# Mutating an antibody Fv against an ArsR-type helix-turn-helix protein

Target, an HTH arsR-type domain-containing protein from Actinomycetes: MTLTRAERIELLQAVADPVRWAVLEELADTTKCVCDIRKRVPVPANLLSYHLKVLRDTGLVTATRRGRWIDYALADDARRLMHAALPGGPAEGPA

Starting Fv: VH: DVQLKQSGPGLVQPSQSLSITCTVSGFSLESNDVHWVRQSPGKGLEWLGVIETFGETEYNAAFISRLTISKDNSKSQVFFKMNSLQANDTGIYYCGRARLPGYIEYWGQGTSVTVSS VL: DIQMTQTTSSLSASLGDRVTISCRASQDVYNLLNWYQQKPDGTVKLLIYYANKLQSGVPSRFSGSGSGTDYSLTISNLEQEDIATYFCQQNLNYPATFGGGTKLEIK

Folding the sequences together gives this model.
Amino acid sequence: MTLTRAERIELLQAVADPVRWAVLEELADTTKCVCDIRKRVPVPANLLSYHLKVLRDTGLVTATRRGRWIDYALADDARRLMHAALPGGPAEGPA
Amino acid sequence: DVQLKQSGPGLVQPSQSLSITCTVSGFSLESNDVHWVRQSPGKGLEWLGVIETFGETEYNAAFISRLTISKDNSKSQVFFKMNSLQANDTGIYYCGRARLPGYIEYWGQGTSVTVSS
Amino acid sequence: DIQMTQTTSSLSASLGDRVTISCRASQDVYNLLNWYQQKPDGTVKLLIYYANKLQSGVPSRFSGSGSGTDYSLTISNLEQEDIATYFCQQNLNYPATFGGGTKLEIK
């Protein structure tokens, strides 16, 4: 999978936020709902929902409905995408 | 494309009830909240309430005693009912779609409501 | 409830001008602050969300700024179609309250 420079910058910008960084750490090994994420990332619920949207829109996080809850998880390829976003990564194609 | 189309009565007598149906297309009520907002001549926009994806509601405390919001996901319809209307309830009533709590991305065309004196 | 204040109720400007509309929240809203445009015909659309993010389809001459309790909407290179009333709104807590509006006229 080849990422454009713009896509790589967008991915890096999504990670480069204190709240989103903490969220990615909380989701590294487990699926969590908003309330469980908030136990270790204590920000207002609507602010967390905004940051989860940013992470989901960039493909780093997935949302799955579980009854009345929405569970969030690190996307299966999130670590690969973050590595590919770094300058000089495999997403750079020949000109 | 996302659309919210509103229907309901334009003239209401005092103490009567207002009912507005918001029919939506281009999105699912199972993954989007629908908010209700009004504008009266003496005030700007007032947030009235929301029906959330799982059917839970939140209401502005000023209206909670006389406002009911409900929906039918299979018909893509949201229902707004407000009882005991008075002259100061005259205004334009809007429904609106939100994927995230409270930020209303798309608005219906508005329903003009006049409470006769 | 969080109170949203737009102290300027109306504003006149010339075509091509840069216009700034202010909004103040009664408490920190953590950039959960949105701007809406209401046209004279009653049509409402979202312009800016999360204080400074441009909604899809909105011209780039619109921008938002601010943090904490103080926020602004800026319209650069004012156009005739920008005749409207502009509202701020917080979405930190319900009720998701609106400012009183600023009516923009072109003169």

The site comprised helical residues Asn46, Leu47, Ser49, Tyr50, His51 and Lys53, strand residues Arg65, Trp69 and Ile70, and loop residues Pro44, Gly67 and Arg68. Target residues carry no prefix, H: and L: mark the binder's heavy and light chains, and numbering is sequential along each chain. All structures and outcomes were computed, not measured.

## Round 1

Glutamine in place of H:Thr53, alanine in place of H:Arg99 and isoleucine in place of H:Leu100 produced tighter predicted binding. In CDR-H3, H:Arg99 had sat near the like-charged Lys53, so its removal plausibly relieved repulsion. H:Ile100 kept leucine's contact with Lys53 but exchanged Ser49 for Tyr50. H:Gln53 grazed Ile70, H:Phe54 gained Trp69, and L:Tyr49 lost Tyr50. The three mutations, untested separately, formed the current lead.

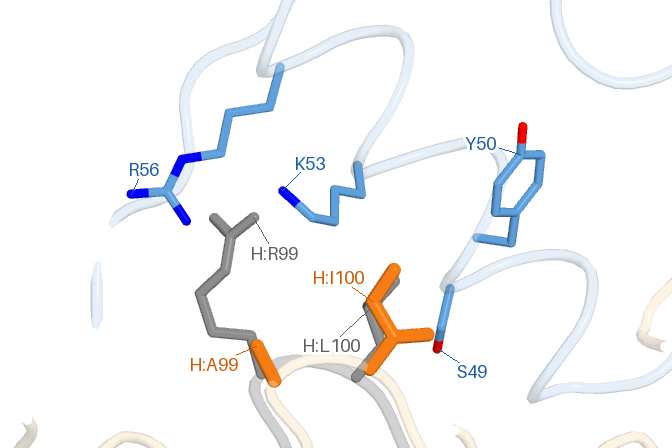
H:Leu100Ile and H:Arg99Ala near Ser49, Tyr50 and Lys53, with old side chains gray, new ones orange and target residues blue. Each close-up shows one of several predicted models, with close polar atoms joined by dashes; the text follows the consensus of the predictions, so the two can differ.

## Round 2

With tyrosine in place of H:Phe54, methionine in place of H:Glu56, valine in place of H:Tyr103 and tyrosine in place of L:Leu92, modelled binding was far poorer than the current lead's. No reliable complex emerged. In CDR-H2, H:Phe54 had rested against Arg65, Arg68, Trp69 and Ile70, and H:Glu56 had formed a salt bridge with Arg68 that methionine cannot make. No single cause could be assigned.

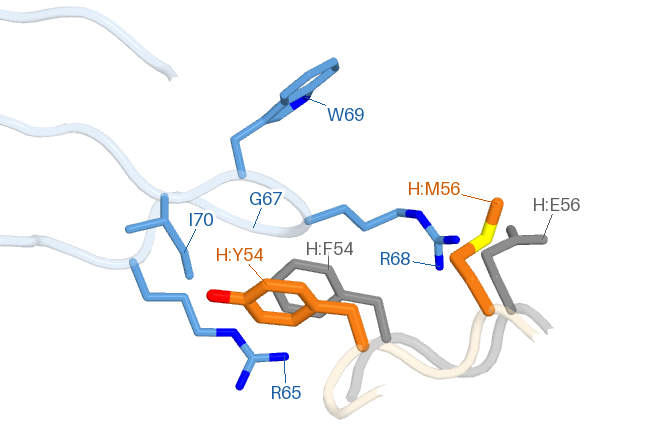
H:Phe54Tyr and H:Glu56Met, overlaid on the earlier pose near Arg65, Arg68, Trp69 and Ile70.

## Round 3

With threonine in place of H:Pro101, the modelled complex seemed more loosely bound. This CDR-H3 proline had lain against Asn46 and Ser49, whereas threonine met Tyr50. H:Ile100 also lost Lys53, H:Phe54 lost Trp69, and H:Glu30 lost its backbone hydrogen bond to Arg65. Proline's rigid ring may have held the loop in shape.

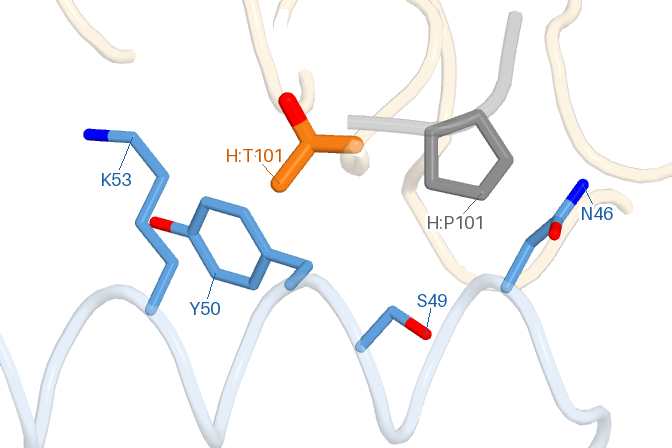
H:Pro101Thr beside Asn46, Ser49, Tyr50 and Lys53.

## Round 4

For tyrosine in place of H:Phe54, phenylalanine in place of L:Tyr30, isoleucine in place of L:Leu32 and histidine in place of L:Asn91, predicted affinity was severely compromised. The variant could not be placed with confidence. The three original light-chain residues had together covered Pro44, Asn46 and Leu47, so even modest shape changes may have spoiled the fit, although H:Tyr54 could also have been responsible.

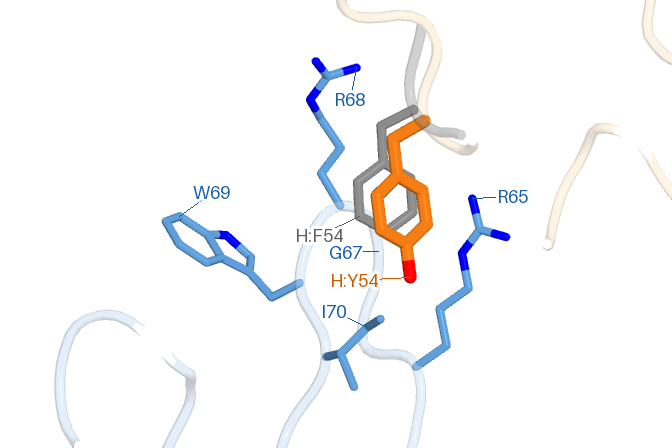
H:Phe54Tyr, overlaid on the earlier pose near Arg65, Arg68, Trp69 and Ile70.

## Round 5

Glutamate in place of H:Tyr103 was expected to raise affinity, and it joined the current lead. The CDR-H3 tyrosine had only brushed Lys53, and glutamate made no stable contact. L:Tyr49 regained Tyr50, while H:Phe54 lost Trp69. The contacts did not clearly explain the gain, though longer-range attraction to this basic surface was possible.

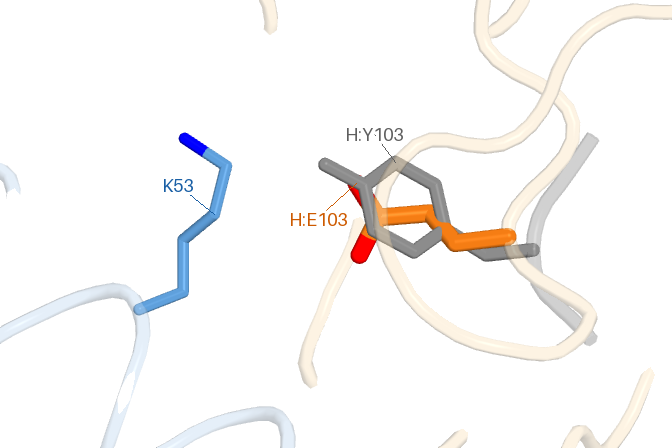
H:Tyr103Glu near Lys53.

## Round 6

Glycine in place of H:Glu30, aspartate in place of L:Tyr30 and isoleucine in place of L:Leu92 produced much weaker predicted binding. In CDR-H1, glycine gave up a salt bridge and a backbone hydrogen bond to Arg65. In CDR-L1, aspartate kept Leu47 but lost Pro44, nonpolar partners better suited to a ring than a charge. L:Ile92 retained Pro44 but not the backbone hydrogen bond to Asn46. L:Tyr49 also lost Tyr50, and L:Tyr50 lost Leu47.

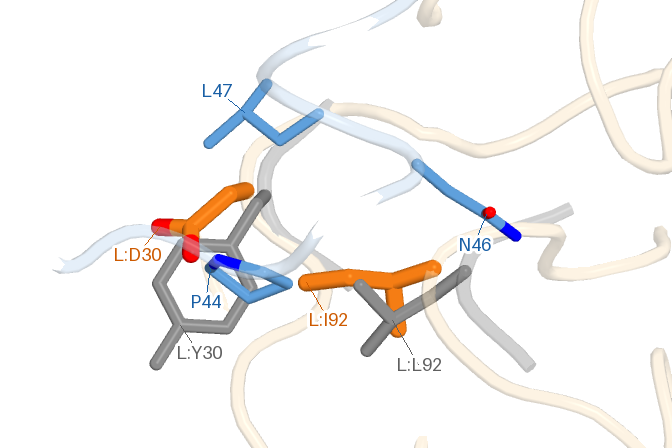
L:Leu92Ile and L:Tyr30Asp beside Pro44, Asn46 and Leu47.

## Round 7

Computationally, the binder with tyrosine in place of both H:Glu30 and H:Phe54, histidine in place of L:Asn91 and lysine in place of L:Asn93 bound less well than the current lead. H:Tyr30 kept the backbone hydrogen bond to Arg65 without the salt bridge, and H:Tyr54 lost its packing against that arginine. Both CDR-L3 replacements preserved their contacts with Asn46, but L:Tyr49 lost Tyr50 and L:Tyr50 lost Leu47. Reduced aromatic packing may have contributed.

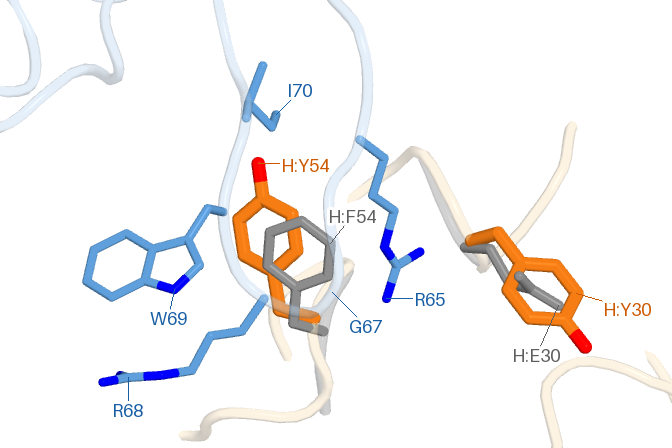
H:Phe54Tyr and H:Glu30Tyr near Arg65, Arg68 and Ile70.

## Round 8

With threonine in place of H:Glu30, lysine in place of H:Thr57 and leucine in place of H:Ile100, the modelled complex seemed about as tightly bound, leaving the current lead unchanged. H:Thr30 kept only the backbone hydrogen bond to Arg65, and neither residue at H:57 engaged the target. H:Leu100 added Ser49 to its contacts with Tyr50 and Lys53, while L:Tyr49 lost Tyr50. Either aliphatic isomer apparently suited H:100.

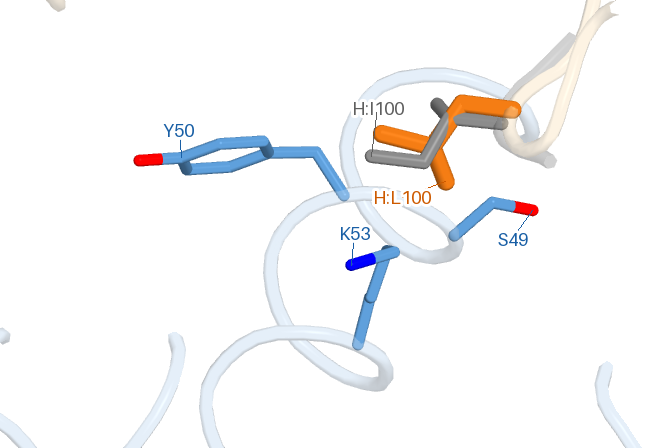
H:Ile100Leu beside Ser49, Tyr50 and Lys53.

## Round 9

For alanine in place of H:Pro101, predicted affinity fell sharply. No dependable pose was obtained. Like threonine, alanine lacks the ring that had met Asn46 and Ser49 and restrained the backbone, and its smaller size may have cost further packing.

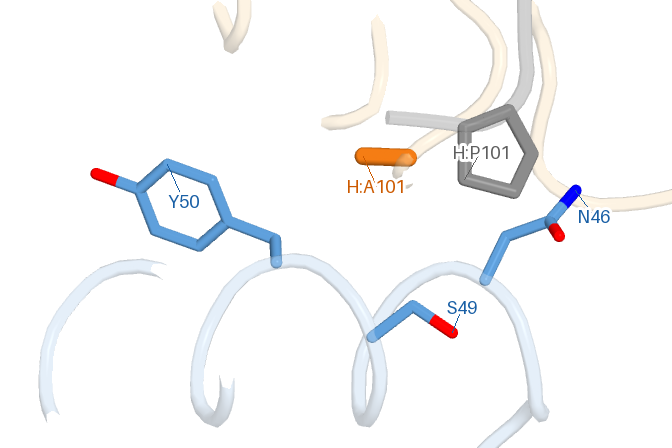
H:Pro101Ala near Asn46, Ser49 and Tyr50.

## Round 10

Aspartate in place of H:Glu30 was expected to leave affinity essentially intact, and was not carried forward. The shorter acid lost the salt bridge to Arg65 but kept the backbone hydrogen bond, suggesting that this salt bridge added little.

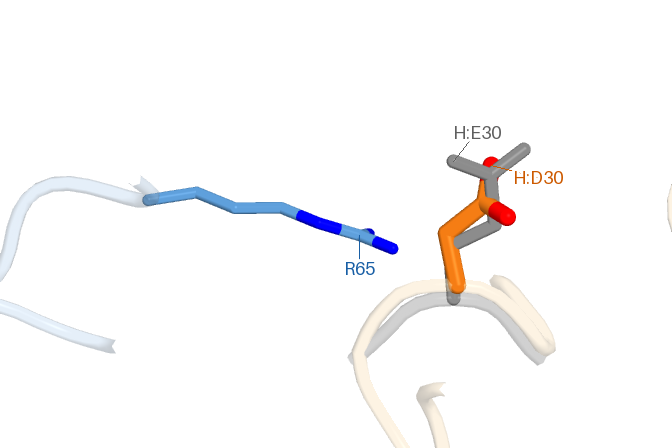
H:Glu30Asp beside Arg65.

## Round 11

Tyrosine in place of both H:Glu30 and H:Phe54, leucine in place of H:Ile100 and aspartate in place of L:Asn91 produced far weaker predicted binding. No credible binding mode was found. Both tyrosines had permitted a pose in round 7, as had the leucine in round 8. This cast suspicion on the new charge at L:91, whose asparagine had bonded to Asn46, without isolating it.

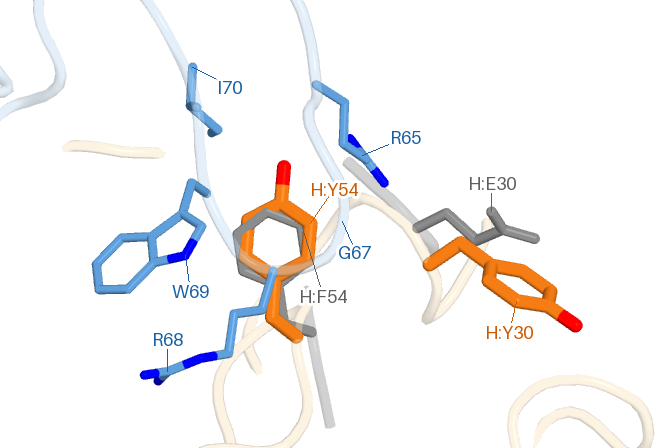
H:Phe54Tyr and H:Glu30Tyr near Arg65, Arg68 and Ile70.

## Round 12

Computationally, the binder with aspartate in place of L:Tyr50 bound far less well than the current lead. Its position on the target became uncertain. The CDR-L2 tyrosine had packed against Leu47 and the target's Tyr50, and a short, charged side chain was probably a poor match for that hydrophobic patch.

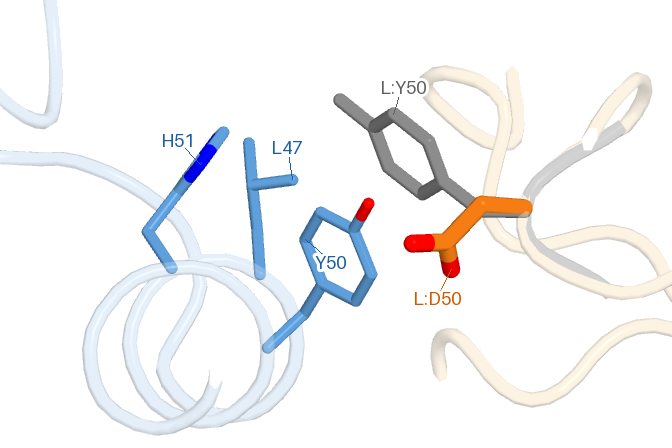
L:Tyr50Asp, overlaid on the earlier pose near Leu47, Tyr50 and His51.

## Round 13

With leucine in place of H:Glu56, glutamate in place of L:Tyr30, arginine in place of L:Asn91 and glycine in place of L:Asn93, the modelled complex seemed much more loosely bound. No trustworthy structure resulted. H:Glu56 and L:Asn93 had made only marginal contacts in the current lead. The likelier causes were the charges replacing L:Tyr30, against Pro44 and Leu47, and L:Asn91, against Asn46.

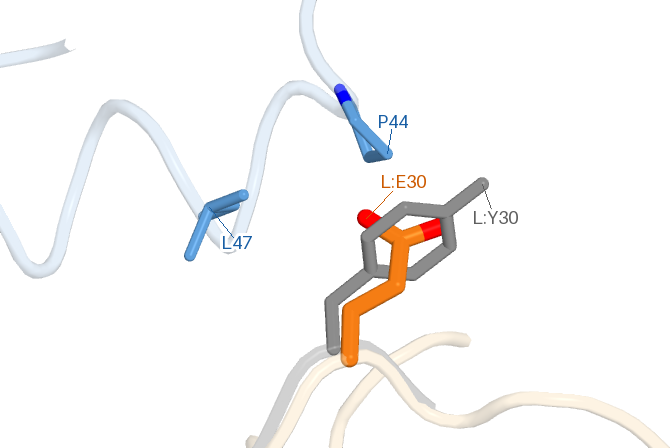
L:Tyr30Glu, overlaid on the earlier pose near Pro44 and Leu47.

## Round 14

For isoleucine in place of H:Glu30, aspartate in place of H:Glu56, lysine in place of H:Thr57 and phenylalanine in place of L:Tyr50, predicted affinity improved, and all four entered the current lead. H:Asp56 formed a salt bridge with Arg68, which glutamate had by then only skimmed. L:Phe50 still packed against Leu47 and Tyr50, so the hydroxyl appeared dispensable. H:Ile30 kept the backbone hydrogen bond to Arg65 without the salt bridge, and H:Lys57 made no lasting contact. The new salt bridge plausibly helped but was not tested alone.

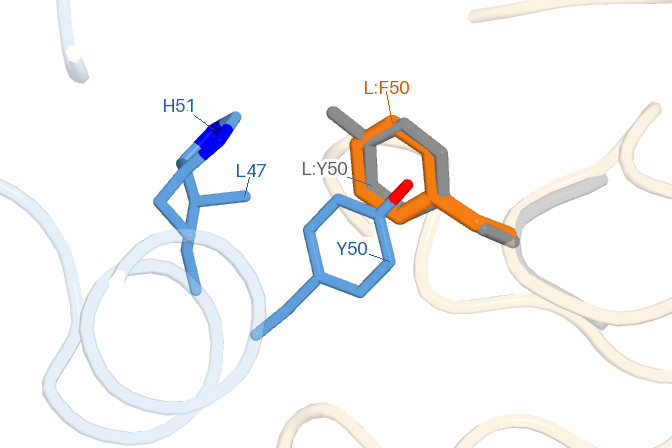
L:Tyr50Phe beside Leu47, Tyr50 and His51.

## Round 15

Glutamate in place of L:Asn91 was expected to lower affinity greatly. The backbone hydrogen bond to Asn46 survived, but contacts shifted elsewhere. H:Phe54 lost both its packing and its backbone hydrogen bond with Arg68, and took over the bond to Arg65 from H:Ile30, while L:Leu32 gained Tyr50. A longer, charged side chain may have shifted the whole Fv.

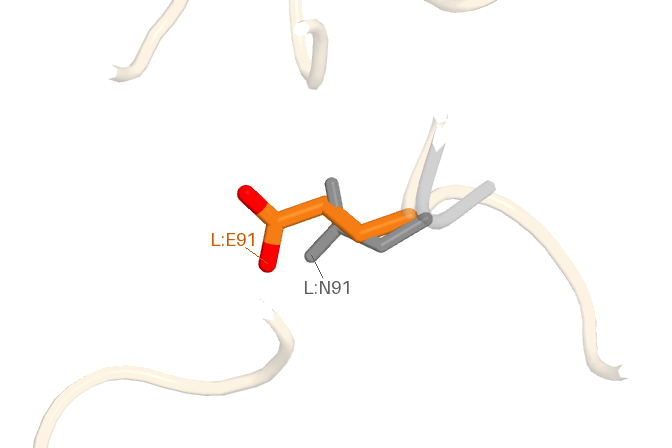
L:Asn91Glu, with no target residue close enough to be drawn.

## The best design and the target's preferences

The best design combined the mutations of rounds 1, 5 and 14. It had a confidently modelled interface and was predicted to bind far better than the starting Fv.

Final Fv: VH: DVQLKQSGPGLVQPSQSLSITCTVSGFSLISNDVHWVRQSPGKGLEWLGVIEQFGDKEYNAAFISRLTISKDNSKSQVFFKMNSLQANDTGIYYCGRAAIPGEIEYWGQGTSVTVSS VL: DIQMTQTTSSLSASLGDRVTISCRASQDVYNLLNWYQQKPDGTVKLLIYFANKLQSGVPSRFSGSGSGTDYSLTISNLEQEDIATYFCQQNLNYPATFGGGTKLEIK

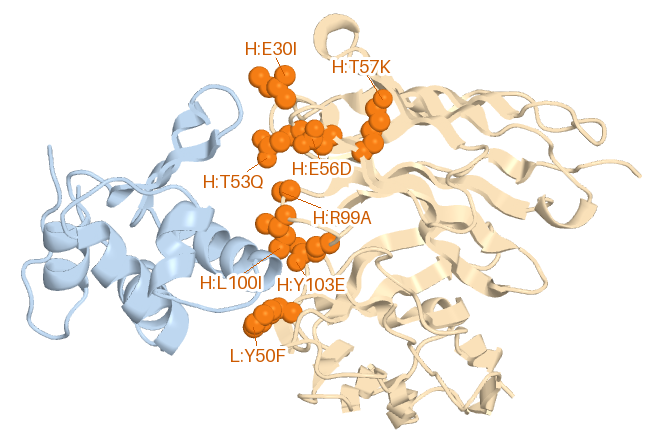
The final complex, with the target pale blue, the binder pale orange and side chains differing from the start as orange spheres.

At the helix, the predictions favored an aromatic ring at L:50 against Leu47 and Tyr50, an aliphatic side chain at H:100 against Tyr50 and Lys53, and proline at H:101 against Asn46 and Ser49. They also favored keeping the small, neutral L:Asn91 at Asn46. L:Tyr30, L:Leu32 and L:Leu92 covered the patch formed by Pro44, Asn46 and Leu47, although none was varied alone.

At the strands and their connecting loop, the favored arrangement was H:Phe54 against Arg65, Arg68 and Ile70, with aspartate at H:56 pairing with Arg68. H:30 accepted varied side chains while its backbone hydrogen bond to Arg65 persisted. Near Lys53, the predictions preferred glutamate at H:103 and, less certainly, alanine over arginine at H:99.

The changes to avoid were replacement of H:Pro101 and charges at L:50 or L:91. Acids at L:30 and tyrosine at H:54 also appeared only in variants predicted to bind worse, though always alongside other mutations.